The starting design is a nanobody that sits against a mostly helical surface of its target, a DUF2007 domain-containing protein from Carboxylicivirga.

Target: MTDDNTKLVSVFNGSPMEVEMVCQILNDNGIEASMSNQLIGTIAPHHAIAGADVFVKESDKDKALEWVKEFNNSAKA

Starting design: QVQLQESGGGLVQPGGSLRLSCAASGFTFSKHLMYWVRQAPEKGLEWVSTIFPKGSPTYYKDSVKGRFTVSRDNAKNTLYLQMNSLKPEDAAQYYCAKRASEDDYNYEPLEPGTYRGQGTQVTVSS

Computed backbone of the complex, before any changes:
Amino acid sequence: MTDDNTKLVSVFNGSPMEVEMVCQILNDNGIEASMSNQLIGTIAPHHAIAGADVFVKESDKDKALEWVKEFNNSAKA
Amino acid sequence: QVQLQESGGGLVQPGGSLRLSCAASGFTFSKHLMYWVRQAPEKGLEWVSTIFPKGSPTYYKDSVKGRFTVSRDNAKNTLYLQMNSLKPEDAAQYYCAKRASEDDYNYEPLEPGTYRGQGTQVTVSS
């Protein structure tokens, strides 16, 4: 069965720099990830203030969230 | 107080190499993910590399993969960036950085929820 309608879900929200980093890291770990591609967000000022998102396929959600949790835990002072 | 002090920058020709160092104090360095970021004149901060607390895994922005290597020495509280095959587009002020805390999950650039030093300048003359 081809899964042509796989839903994309957000697994991380952050600054543009952080989103670029997380997106690259997920792809390097074999999890297909994309940055926010919100054309409305690039036009609307409050999206620039609210940051950007990293999206993955819903089927990869749990693996991606596990990595994001590890990343957040590594930020402890 | 968290303190980060970068060093090792300088002027090199295209194709040259530099090794940056970052001396860390005021926190338990070995428990923290560390970053290298850079900023060219009149540009925003750009992520360069990330290294996890135990020295691996490591991650790189695509434009520097294969040329830059991040490493750390947790016994010396020091972070390193080995930069090889330098290009004019790599010229920038380079900073090491850490996130402020787990409670300060920051959606903004590396300020104010992150700490960085004063930086070290890398200049590549063509």

The binder's V37, W47 and L110 gather around target M17, while its L33, Y35 and R99 rest on target F71. Binder Y59, K61, D62 and K65 add polar links to target N29, E20, Q24 and D28, respectively. Numbering runs sequentially along each chain, without an antibody scheme. However plausible, all structures and binding effects here are computed, not measured.

## Mutant 1: Y35H and Y105W

How does this mutant stack up against the starting design?

Result: Behind it in predicted binding. Binder Y35, in CDR1, rests on target F71, while Y105, in CDR3, has no lasting partner. The mutant cannot be placed reliably, so contacts don't explain the drop.

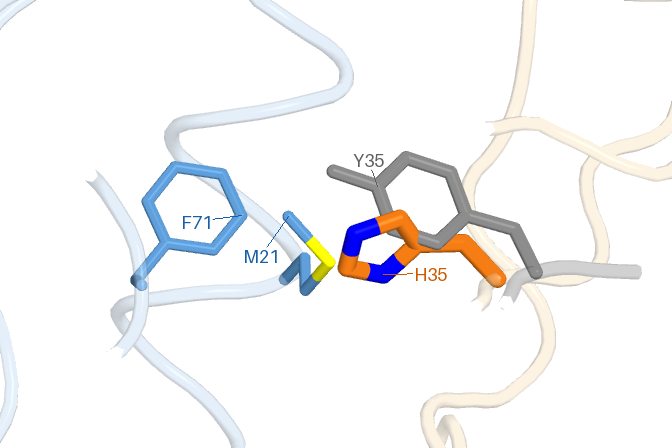
Y35H near target M21 and F71, with the old side chain gray, the new one orange and target residues blue. Throughout, dashed lines are the polar contacts of just the one model drawn; the discussion ignores those that don't recur across predictions.

## Mutant 2: H32L

If H32L is made, does binding suffer?

Result: No, it is predicted to improve. In CDR1, histidine only grazes target S74 and A75, whereas leucine lies against A75, K76 and A77, probably suiting the nonpolar parts of that tail. The binder shifts, bringing its T50 onto target M21 and its T114 onto target M17. H32L is kept.

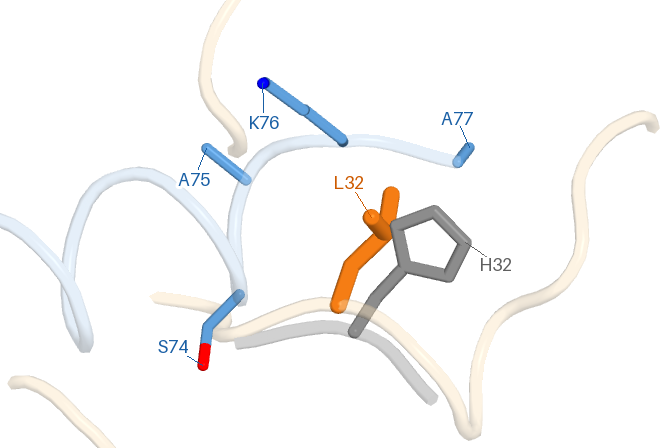
H32L beside target S74, A75, K76 and A77.

## Mutant 3: F52L and Y59V

What happens to binding with these CDR2 substitutions?

Result: It is expected to fall. Binder F52 only brushes the target, but Y59 contacts target I25, D28 and W67 and hydrogen-bonds to N29. Valine lacks that reach and the hydroxyl, a possible cause, though the mutant has no dependable pose.

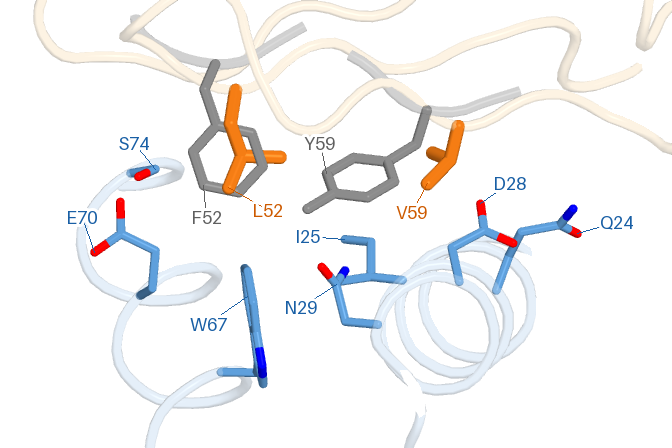
F52L and Y59V with target I25, D28, N29, W67 and E70.

## Mutant 4: L33Q and R99W

True or false: this pair changes binding very little.

Result: False; predicted binding deteriorates. At binder position 33, glutamine trades leucine's backbone hydrogen bond with target S74 for a bond to F71's backbone. At 99, tryptophan reaches target F12, M21 and V22 but gives up arginine's salt bridge to E18. The binder shifts and its L32 leaves target K76 and A77, so the losses may outweigh the new packing.

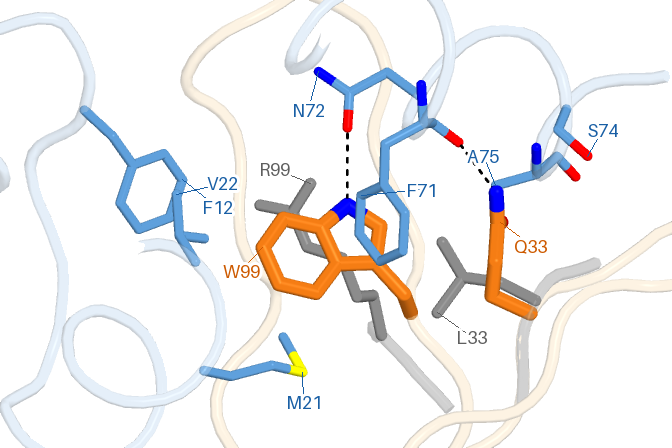
L33Q and R99W among target F12, M21, V22, F71 and S74.

## Mutant 5: F52S and Y59M

How does this mutant compare with the best design so far?

Result: Far behind in predicted binding. Both CDR2 rings disappear, and methionine is a poor substitute for tyrosine in hydrogen-bonding to target N29. Without a trustworthy pose, that explanation is tentative.

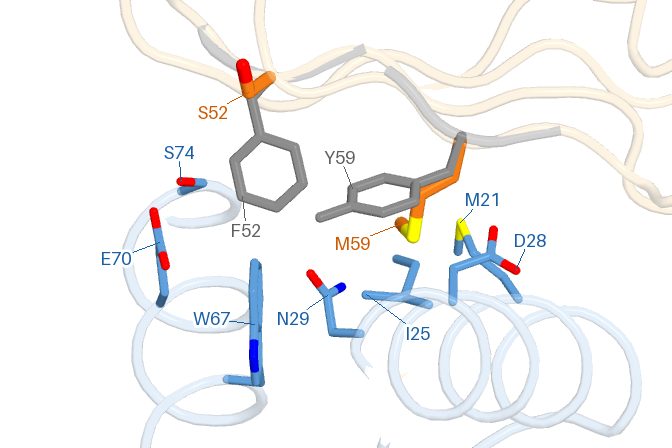
F52S and Y59M laid onto the earlier pose, near target I25, D28, N29 and W67.

## Mutant 6: L32Y and Y105V

Would these substitutions hurt binding?

Result: Yes, modelled binding suffers. In a shifted pose, binder Y32 hydrogen-bonds to the backbone of target A75 but loses leucine's contacts with K76 and A77. The ring may fit the tail less well. Binder position 105 has no stable contact either way, though it could affect loop shape.

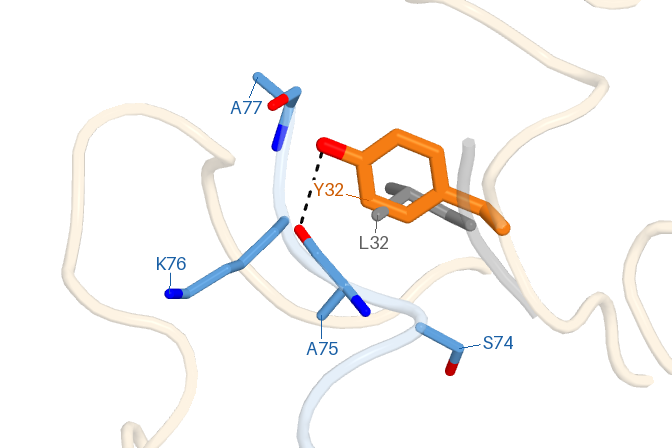
L32Y alongside target A75, K76 and A77.

## Mutant 7: E111Y and T114L

What do these CDR3 substitutions do to binding?

Result: It is predicted to stay put. Binder position 111 loses its hydrogen bond to target S15, while leucine at 114 touches M17 as threonine does. The bond may be dispensable, or the effects may cancel. Neither substitution is kept.

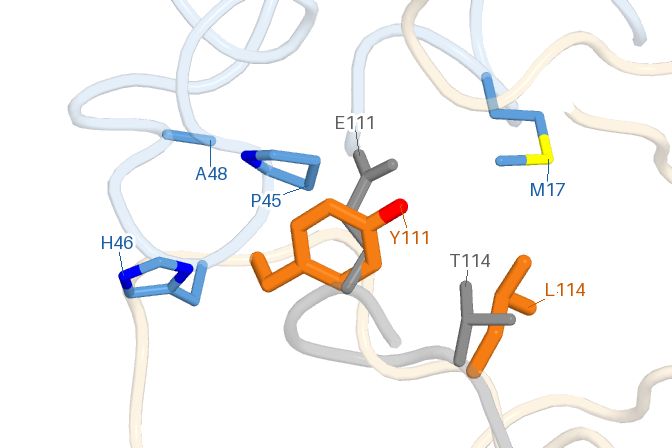
E111Y and T114L near target M17, P45 and H46, with the old binder laid onto the new pose.

## Mutant 8: L33Y and Y35R

True or false: this CDR1 pair makes little difference.

Result: False; computed binding falls sharply. Binder L33 sits against target F71 and S74, and Y35 against M17 and M21. Extra bulk and a charge plausibly disrupt this greasy patch, but no reliable pose shows how.

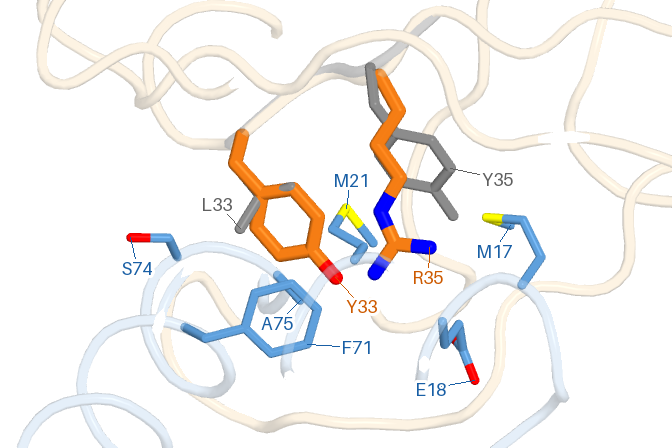
L33Y and Y35R laid onto the earlier pose, by target M17, M21, F71 and S74.

## Mutant 9: R99Y and P112Y

Where does this mutant stand against the best design so far?

Result: Ahead in predicted binding. Binder Y99 replaces the salt bridge to target E18 with packing, and still touches F71 and A75. At 112, a proline that skims target S15 becomes a tyrosine lying on M17, while binder T114 loses that contact. Both rings seem to suit this largely nonpolar surface, and both carry forward.

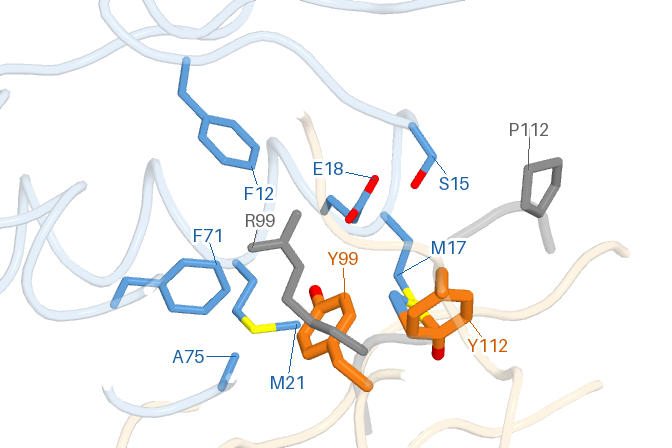
R99Y and P112Y with target S15, M17, E18, F71 and A75.

## Mutant 10: Y99G

If Y99G is made, does binding suffer?

Result: Yes, the predicted loss is large. Glycine has no side chain to meet target E18, F71 and A75. The binder moves and its E111 gains hydrogen bonds to target S15 and M17, apparently too little to replace the ring.

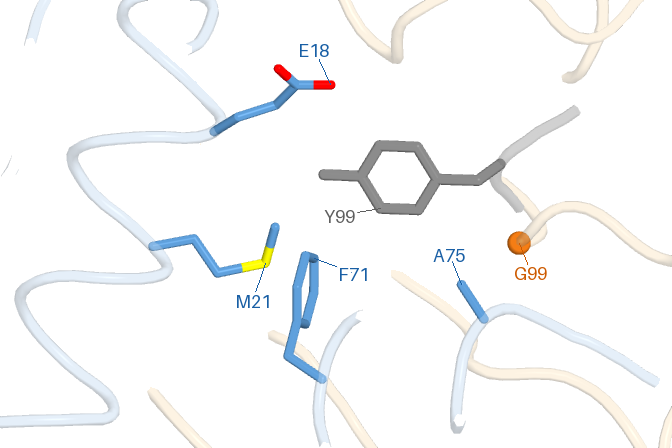
Y99G facing target E18, M21, F71 and A75.

## Mutant 11: L32Y and Y105P

What happens to binding in this mutant?

Result: It is expected to drop steeply. Binder Y32 touches target A77, as leucine now does, and position 105 still has no steady partner. The shifted pose even adds a salt bridge from binder D103 to target K76. The contacts leave the loss unexplained, though proline may distort CDR3.

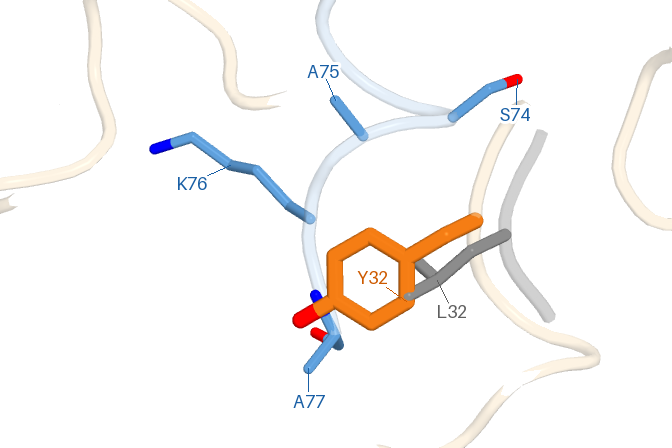
L32Y next to target S74 through A77.

## Mutant 12: Y99H and Y112V

True or false: binding hardly changes with this pair.

Result: False; modelled binding is far weaker. Binder H99 hydrogen-bonds to target F71's backbone but loses tyrosine's packing, while V112 contacts M17, E18 and M21. As the pose shifts, binder L32 leaves target A77 and binder L33 loses its backbone bond to S74. The gains at 112 seem unable to cover these losses.

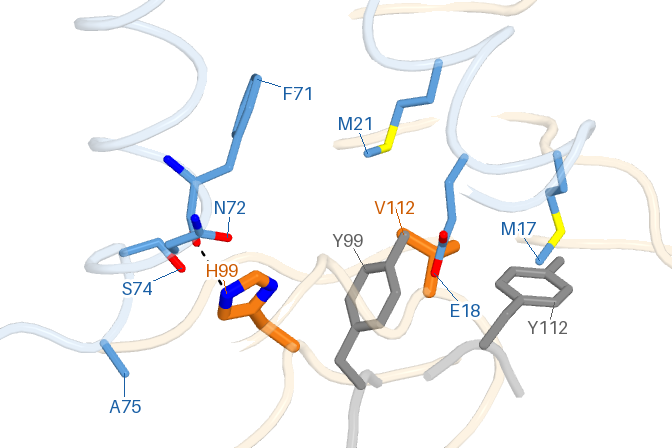
Y99H and Y112V among target M17, E18, M21 and F71.

## Mutant 13: Y99Q and D103H

How does this pair stack up against the best design so far?

Result: Far behind in computed binding. The binder shifts, and its Q99 hydrogen-bonds to target S74 and F71's backbone instead of packing on E18, F71 and A75. Binder position 103 has no persistent contact before or after, suggesting that the new bonds repay the lost packing poorly.

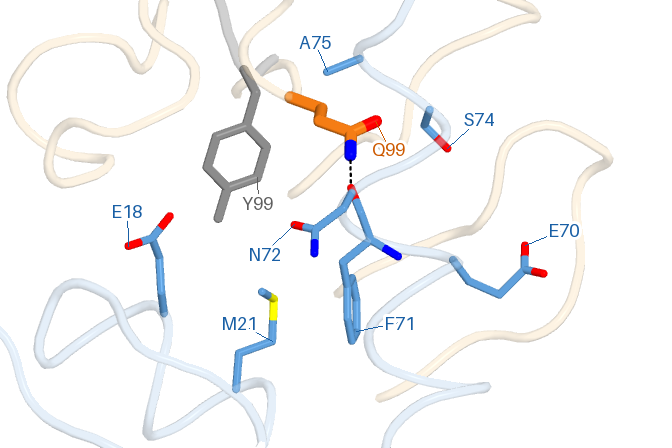
Y99Q near target E18, F71, S74 and A75.

## Mutant 14: L32Y and Y99R

Would binding suffer with these two?

Result: Yes, it is predicted to suffer badly. Binder R99 regains its salt bridge to target E18 and hydrogen bond to N72, but misses A75. Binder Y32 leaves target A77 and merely grazes S74. The altered pose also separates binder L33 from A75 and binder F52 from F71, so thinner packing is a likely cause.

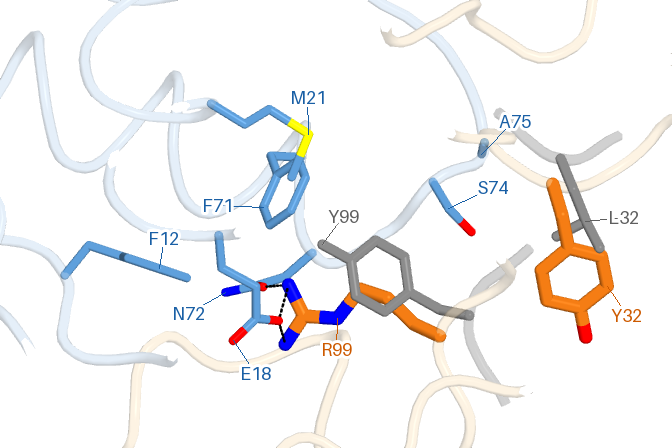
L32Y and Y99R with target E18, F71, N72, S74 and A75.

## Mutant 15: Y35L and S101F

What does this pair do to binding?

Result: It is expected to rise. Binder L35 keeps tyrosine's contact with target M21 but releases M17. In CDR3, serine at 101 scarcely reaches target A77, whereas phenylalanine lies against A75 and K76. Better coverage of the tail may help, though neither substitution is tested alone. Both are kept.

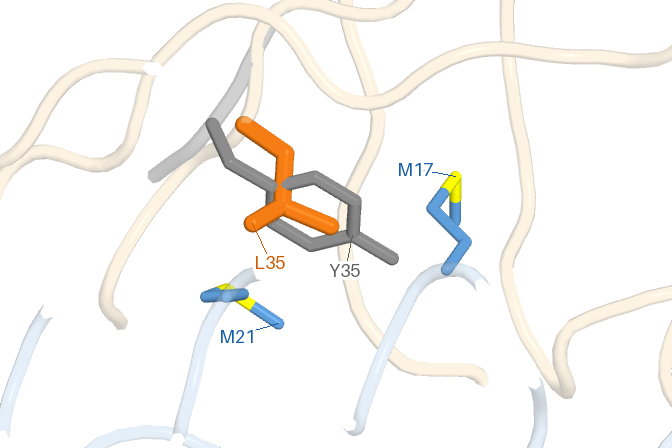
Y35L beside target M17 and M21.

## Mutant 16: Y99R

True or false: Y99R alone changes binding very little.

Result: False; predicted binding weakens. Binder Y99 now hydrogen-bonds to target E18 while resting on E18, F71 and A75. Arginine forms a salt bridge with E18 but loses F71, and binder K65 slips off target Q24. Aromatic packing appears worth more than the charge pair, so tyrosine stays.

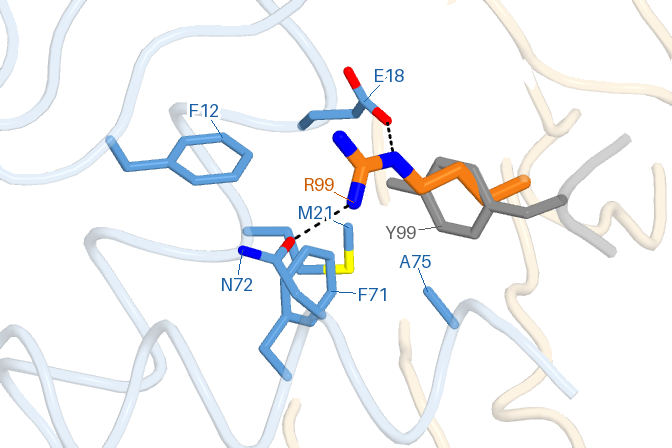
Y99R facing target E18, F71 and A75.

## What this target wants

The best design overall carries H32L, Y35L, R99Y, S101F and P112Y, and its predicted binding is far better than the starting design's.

Final design: QVQLQESGGGLVQPGGSLRLSCAASGFTFSKLLMLWVRQAPEKGLEWVSTIFPKGSPTYYKDSVKGRFTVSRDNAKNTLYLQMNSLKPEDAAQYYCAKYAFEDDYNYEPLEYGTYRGQGTQVTVSS

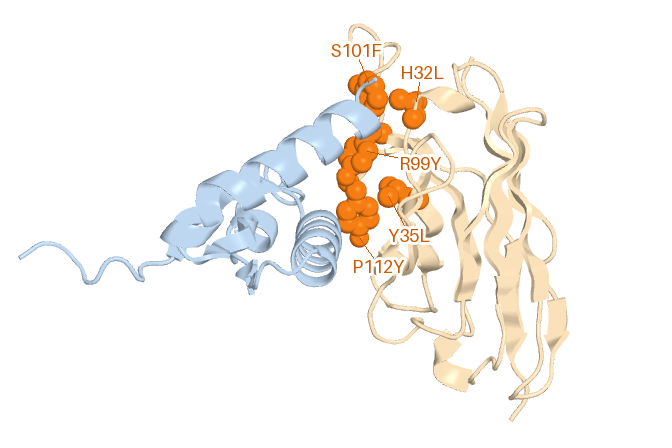
The final complex, with the target pale blue, the binder pale orange and side chains that differ from the start as orange spheres.

The predictions favor nonpolar and aromatic cover for target M17 and M21, supplied by binder L35, V37, L45, W47 and Y112. Along target F71 and the tail beyond it, they favor leucines at binder positions 32 and 33, tyrosine at 99 and, together with L35, phenylalanine at 101. Single substitutions make the evidence clearest for L32 and Y99. The best design also retains binder F52 and Y59, plus the polar links from K61, D62 and K65 to target E20, Q24 and D28.

The predictions argue against glycine or arginine in place of Y99. Paired substitutions also caution against histidine or glutamine there, tyrosine at 32, glutamine or tyrosine at 33, histidine or arginine at 35, and removing the rings at 52 and 59. On this surface, a new hydrogen bond or salt bridge is seldom predicted to make up for lost packing.